The target is an XRE family transcriptional regulator from Listeria, possibly a single domain of it.

Target sequence: MYVDINGLKKKISEKNKSINNVADYLGIDRSTFYRKLQNGGLTFTIREVHKIVDGIPLSKKEATEIFLCKKSLKCDKQKLVKN

Starting nanobody, numbered sequentially along the chain: DVQLVESGGGLVQPGGSLRLSCAYSGSGFSDTAFDWYRQAPGKERELVAGIDYRRRTGADSTNYADSVKGRFTISRDSAKNTVYLQMNSLKPEDTAVYYCNAMQFDGLDVTQYWGQGTQVTVSS

Computed backbone of the complex, before any changes:
């Protein structure tokens, strides 16, 4: 399981939020938040994930797709789309 | 146009002290986040300490790697556009090239700047 970092960034941007906003909301330094993104998001604590889901916000579906992403080229469950 | 120049490295005995400086040239010093990294021979670059202003508290926030807590102190002086790393109780394991890193944030964009590094050697 992996974190879809690009999906997370896309959602943050769609909600008109910035690294400044999210880092403040999480109670961590901007550089710490950035490093968690750069390291694949696996160092987010469960508390931090909960705060992200509530604060952005993310729907339950979006949170699952972002934080429980299967390993792939895009970490995208949509690769299993059936026609 | 942002440049970082580290200084203050050198040879010191175990238990000694050094103060590293990182001179920043450019605008936006107060809104810039700064980290010190180090890299020992044959090892990956590792975070040592960070400092950033938090608008929510109105003060600088600092963080440290566990290996340096209680011995190292990061600080900055906005009047001099300079970041410091005070290193006390130095150990041979602290031997490394120390790098200053600056991060500037705009939306989701992050721009990083690195200095050239300064060598710190702790040896008897």
């Amino acid at each position: 399981m992996y974190v879809d970092i690009n999906g997370l960034k896309k959602k943050i941007s769609e909600k008109n939020k910035s690294i400044n906003n999210v880092a403040d909301y999480l109670g961590i330094d901007r550089s710490t938040f950035y490093r968690k993104l750069q390291n694949g998001g696996l160092t987010f604590t469960i508390r931090e994930v909960h705060k992200i889901v509530d604060g952005i916000p993310l729907s339950k579906k979006e949170a699952t797709e972002i934080f429980l992403c299967k390993k792939s080229l895009k970490c995208d469950k949509q690769k299993l789309v059936k026609n | 146009d942002v440049q970082l120049v580290e200084s203050g490295g050198g040879l010191v005995q175990p238990g000694g002290s050094l103060r590293l400086s990182c001179a920043y040239s450019g605008s936006g010093f107060s809104d810039t986040a700064f980290d010190w990294y180090r890299q020992a021979p044959g090892k990956e670059r590792e975070l040592v300490a960070g400092i950033d202003y938090r608008r929510r508290t109105g003060a600088d926030s600092t963080n440290y790697a566990d290996s340096v807590k209680g011995r190292f102190t990061i600080s900055r002086d906005s009047a001099k556009n300079t970041v410091y790393l005070q290193m006390n109780s130095l150990k041979p394991e602290d031997t490394a090239v120390y790098y200053c890193n600056a991060m500037q944030f705009d939306g989701l964009d992050v721009t990083q700047y690195w200095g050239q590094g300064t060598q710190v050697t702790v040896s008897s």

All structures here were computed, and every outcome reflects an assessment of those modelled interfaces rather than a measurement.

Trial 1 made three swaps in the binder's CDR3: F105E, L108I and Q112W. Phe105 had packed against the target's Ile19 and Arg30, Leu108 against Lys9, Ile12 and Ser13, and Gln112 had grazed Tyr34. The variant was expected to be a much weaker binder. Glu105 formed hydrogen bonds and Trp112 spread over the target's Tyr34, Arg35 and Gln38, but the binder's Gly107 lost its backbone hydrogen bond to the target's Ile19. Burying a charge in place of the ring may have been costly, though no swap was isolated.

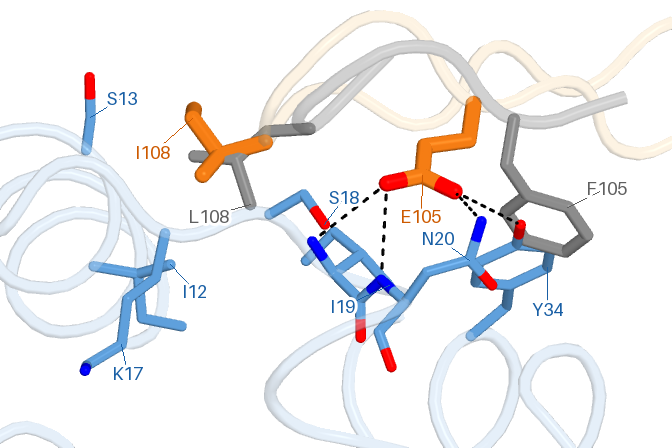
L108I and F105E near the target's Ile12, Ile19 and Tyr34, with old side chains gray, new ones orange and target residues blue. Here and below, any dashes link polar atoms that lie close in one sampled model; only those that persist from model to model count as bonds in the text.

Trial 2 returned to the starting design with M103R, replacing a CDR3 methionine that lay against the target's Ser31 and Tyr34. This was predicted to destabilize the complex. Arg103 hydrogen-bonded to Ser31 and still met Tyr34, but its positive charge sat near the target's Arg35, probably causing repulsion.

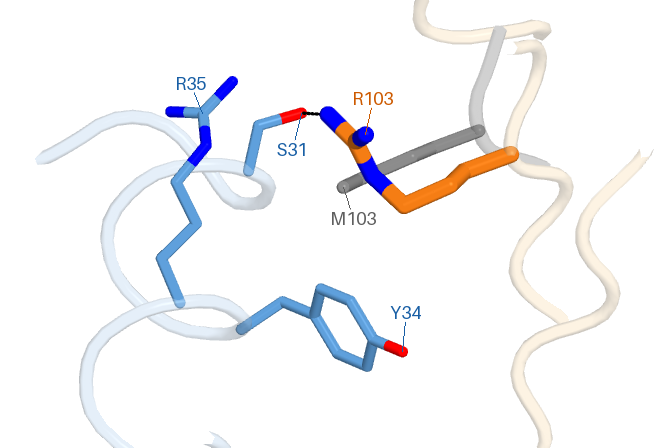
M103R beside the target's Ser31, Tyr34 and Arg35.

In trial 3, D52L replaced a CDR2 aspartate that formed a salt bridge with the target's Arg30. The swap was expected to hurt badly. No reliable binding pose emerged, plausibly because leucine, though similar in size, cannot pair with an arginine's charge.

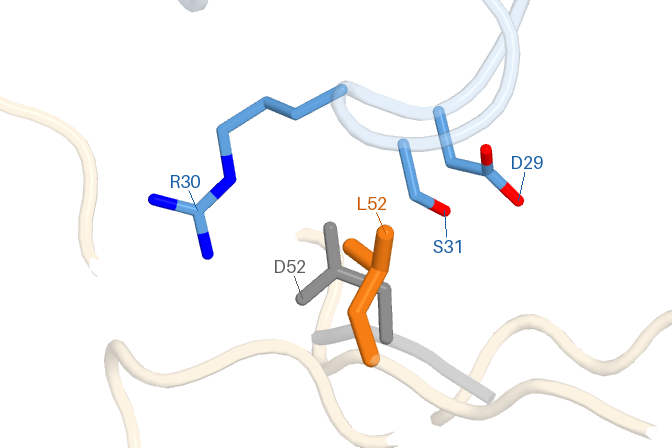
D52L beside the target's Asp29, Arg30 and Ser31.

Trial 4 tried Q112E on the CDR3 glutamine that only brushed the target's Tyr34. It was predicted to stabilize the complex and became the best design so far. Glu112 packed against Tyr34 and hydrogen-bonded to it, perhaps because a carboxylate is a stronger acceptor than an amide.

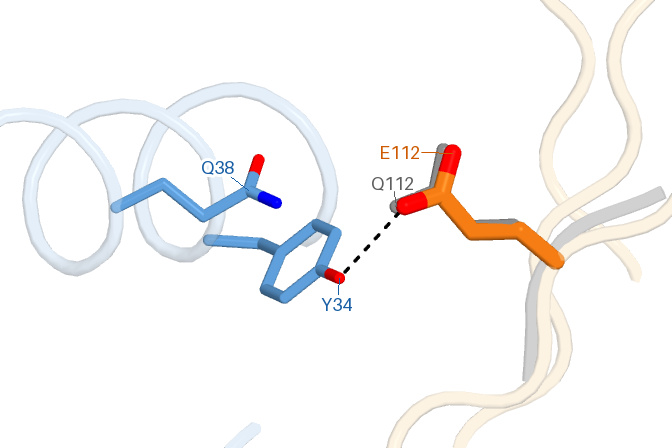
Q112E beside the target's Tyr34 and Gln38.

Trial 5 paired D35T in CDR1 with R56S in CDR2. The binder's Asp35 had formed a salt bridge with the target's Arg35, and Arg56 had rested on the target's Asp24. Predicted binding was essentially unchanged, and neither swap was kept. Both new residues made only faint contact, and the binder's Glu112 left the target's Tyr34, suggesting that these interactions were not essential.

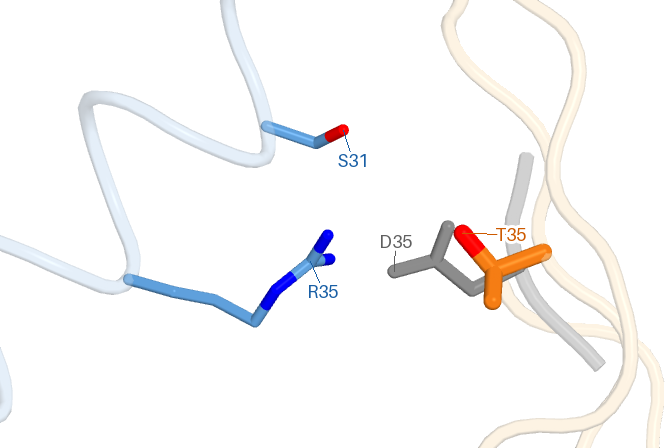
D35T near the target's Ser31 and Arg35.

Trial 6 combined R54K and V110I. In CDR2, Arg54 had hydrogen-bonded to the backbone of the target's Gly27, packed on Ile28 and formed a salt bridge with Asp29, while Val110 in CDR3 touched Tyr34. Together the swaps were predicted to destabilize the complex severely. Ile110 additionally reached the target's Ile19, but Lys54 kept only the salt bridge. Lysine lacks arginine's broad, flat tip, which may explain the loss, although the bulkier isoleucine could share the blame.

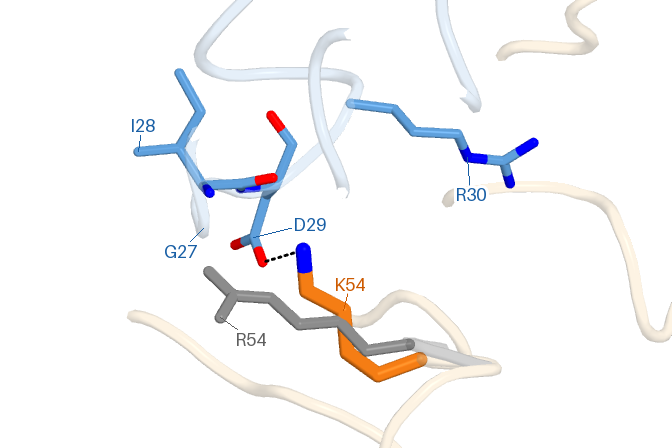
R54K beside the target's Gly27, Ile28, Asp29 and Arg30.

Trial 7 introduced D52E, T57I and L108V. Asp52 had engaged the target's Asp29 and Arg30, Thr57 in CDR2 had no lasting contact, and Leu108 lay on the target's Lys9, Ile12 and Ser13. The set was expected to help, and all three swaps entered the best design so far. Glu52 kept the salt bridge and added hydrogen bonds to the target's Ser31, despite lying near the like-charged Asp29. Ile57 made no steady contact, and Val108 gave up Lys9. Glutamate's longer reach was a plausible cause, though this trial alone could not establish it.

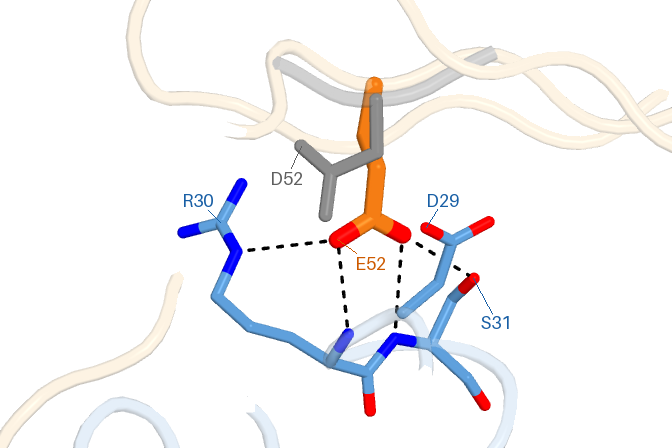
D52E beside the target's Asp29, Arg30 and Ser31.

Trial 8 changed CDR1 with T32R and D35S. Thr32 had skimmed the target's Arg30, and Asp35 was paired with its Arg35. The result was expected to be a stronger binder and became the best design so far. Ser35 hydrogen-bonded to Arg35, as did the binder's framework residue Tyr37, while Arg32 remained marginal. A small polar residue may have let the target's arginine settle differently, but the credit belonged to the pair.

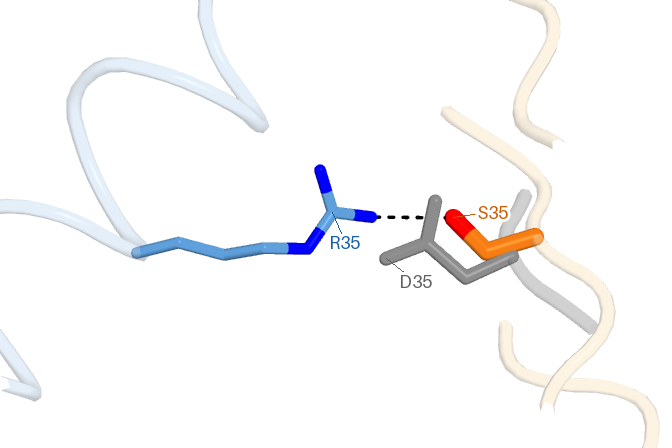
D35S beside the target's Arg35.

Trial 9 tested E52D, R54L and E112Q. Glu52 had contacted the target from Asp29 to Ser31, Arg54 had met Ile28 and Asp29, and Glu112 now touched Tyr34 and hydrogen-bonded to Gln38. The combination was expected to hurt. Asp52 lost the target's Ser31, Leu54 retained only Ile28, and Gln112 made just glancing contacts. Each swap removed polar interactions, so any could have contributed.

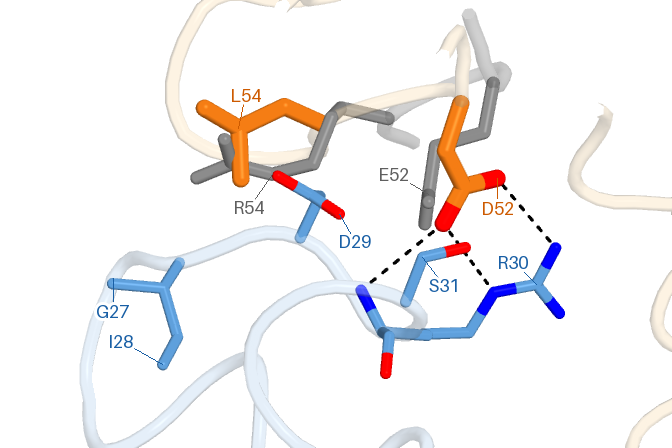
E52D and R54L along the target's Gly27 to Ser31.

In trial 10, S35Y replaced the CDR1 serine that hydrogen-bonded to the target's Arg35. A weaker binder was expected. Tyr35 packed against and hydrogen-bonded to both Ser31 and Arg35 of the target, so the contacts did not explain the result. The large ring may have crowded the site.

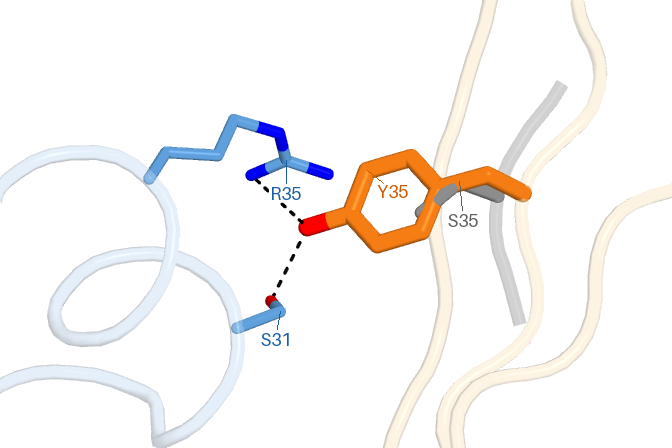
S35Y beside the target's Ser31 and Arg35.

Trial 11 applied M103D to the methionine resting on the target's Ser31 and Tyr34. This was predicted to destabilize the complex greatly. The variant had no dependable pose, even though an acid might seem suited to the target's nearby Arg35. With both charges faring worse than methionine, the site probably favored nonpolar packing.

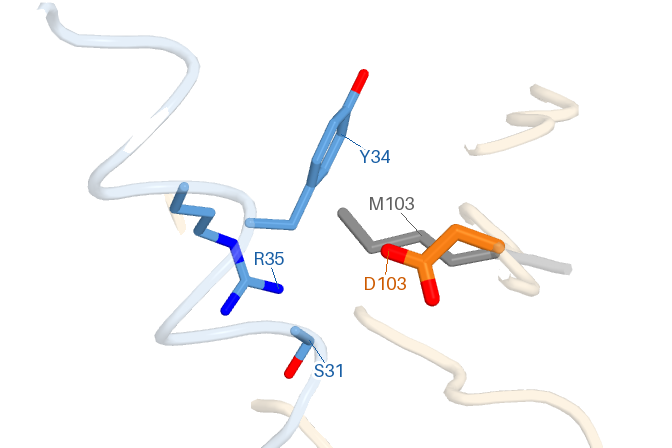
M103D laid onto the earlier design's pose, near the target's Ser31, Tyr34 and Arg35.

Trial 12 made F105L and G107H in CDR3. Phe105 had packed on the target's Ile19 and Arg30, and Gly107 had made a backbone-to-backbone hydrogen bond with Ile19. The pair was expected to hurt severely. No convincing pose was found. Leucine may not replace a flat ring, or the loop may need glycine's compactness and flexibility.

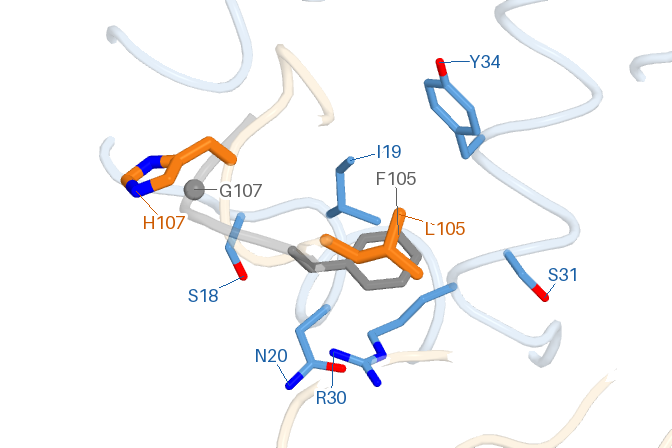
F105L and G107H near the target's Ile19, Asn20, Arg30 and Tyr34.

Trial 13 put F105Q and G107S at the same positions facing the target's Ile19 and Arg30. A far weaker binder was expected, and again the pose was uncertain. Small, polar replacements were evidently no remedy, but the roles of ring and glycine could not be separated.

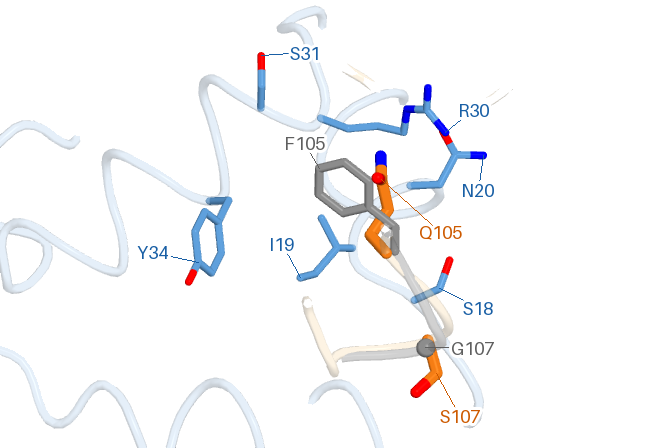
F105Q and G107S near the target's Ile19, Asn20, Arg30 and Tyr34.

Trial 14 tried D31T in CDR1, where Asp31 held the target's Arg30 through a salt bridge and a backbone hydrogen bond. The swap was predicted to destabilize the complex. Thr31 preserved only the backbone bond, pointing to the negative charge as the useful feature.

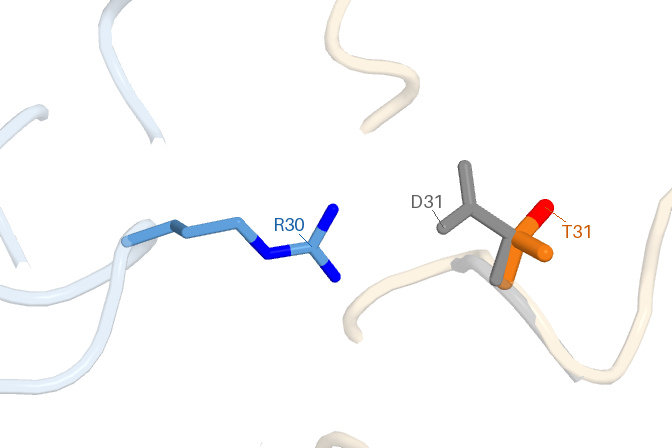
D31T beside the target's Arg30.

Trial 15 made E52D alone, shortening the side chain that spanned the target's Asp29, Arg30 and Ser31. It was expected to hurt. Asp52 retained just the salt bridge with Arg30, and the binder's Arg54 lost its own with the target's Asp29. Since the charge was unchanged, this supported a role for glutamate's extra length.

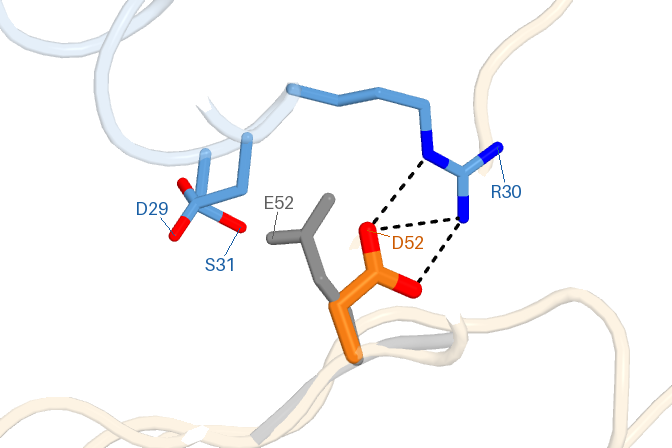
E52D beside the target's Asp29, Arg30 and Ser31.

Trial 16 joined S35N with F105S. Ser35 had hydrogen-bonded to the target's Arg35, and Phe105 had covered Ile19 and Arg30. The complex was predicted to be strongly destabilized. Asn35 kept its hydrogen bond and Ser105 found the target's Asn20, but the ring's packing vanished, as did the salt bridge from the binder's Asp31 to Arg30. The ring may have helped position that arginine, although Asn35 could also have mattered.

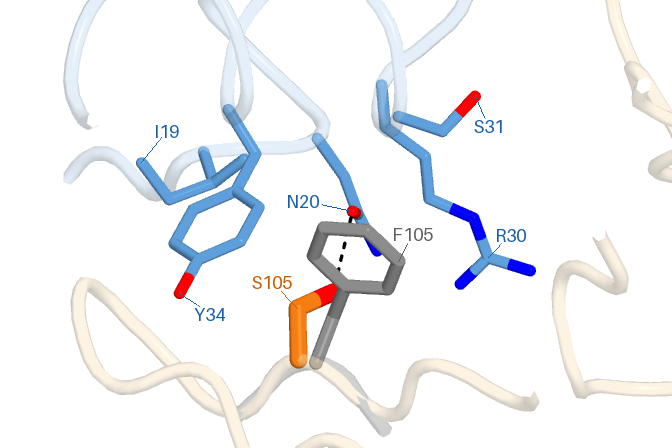
F105S near the target's Ile19, Asn20 and Arg30.

Trial 17 combined E52I, D109N and V110T. Glu52 had engaged the target's Asp29, Arg30 and Ser31, Asp109 in CDR3 had no consistent partner, and Val110 packed on the target's Tyr34. The swaps were expected to hurt greatly, and no reliable pose remained. Losing the acid at position 52 was a likely cause, echoing D52L, though the other swaps were not tested alone.

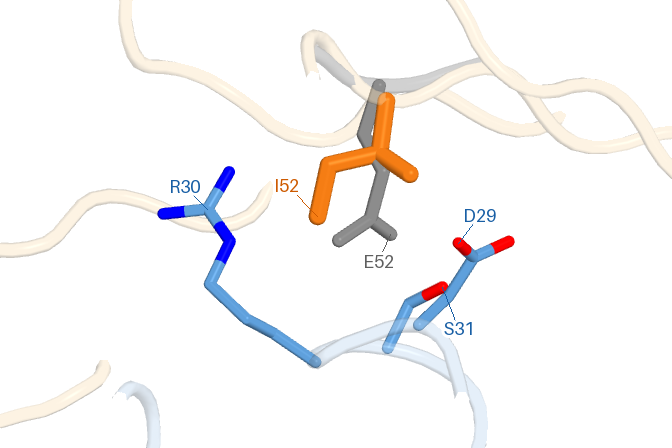
E52I laid onto the earlier design's pose, near the target's Asp29, Arg30 and Ser31.

The best design overall came from trial 8 and carried T32R, D35S, D52E, T57I, L108V and Q112E. It had a confidently modelled interface and was expected to be a much stronger binder than the starting nanobody.

Final sequence: DVQLVESGGGLVQPGGSLRLSCAYSGSGFSDRAFSWYRQAPGKERELVAGIEYRRRIGADSTNYADSVKGRFTISRDSAKNTVYLQMNSLKPEDTAVYYCNAMQFDGVDVTEYWGQGTQVTVSS

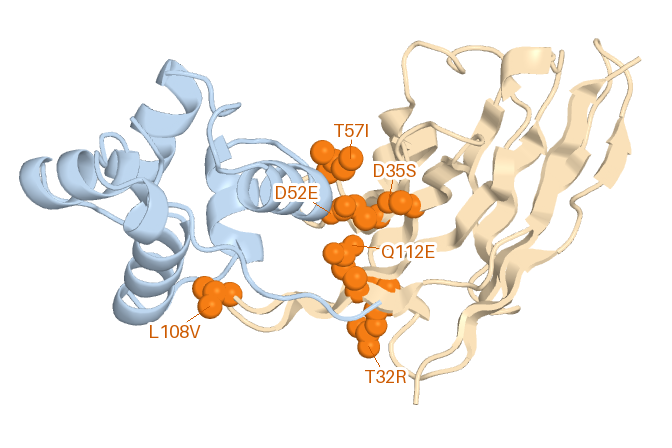
The whole final complex, with the target pale blue, the binder pale orange and side chains that differ from the start as orange spheres.

The predictions favored a binder that surrounded the target's Arg30 with acids at positions 31 and 52, preferably glutamate at 52 to reach the target's Ser31. They also favored nonpolar packing from CDR3, with Met103 and Val110 on the target's Tyr34 and Val108 on its Ile12 and Ser13. Phe105 and Gly107 at the target's Ile19, and Arg54 at its Ile28 and Asp29, appeared worth preserving, though they were only changed alongside other swaps. Glutamate suited position 112 near the target's Tyr34 and Gln38, and a small polar residue sufficed opposite its Arg35. The predictions argued against a hydrophobic residue at binder position 52, either charge at 103, a bulky ring at 35, and the loss of the acid at 31 or the aromatic ring at 105.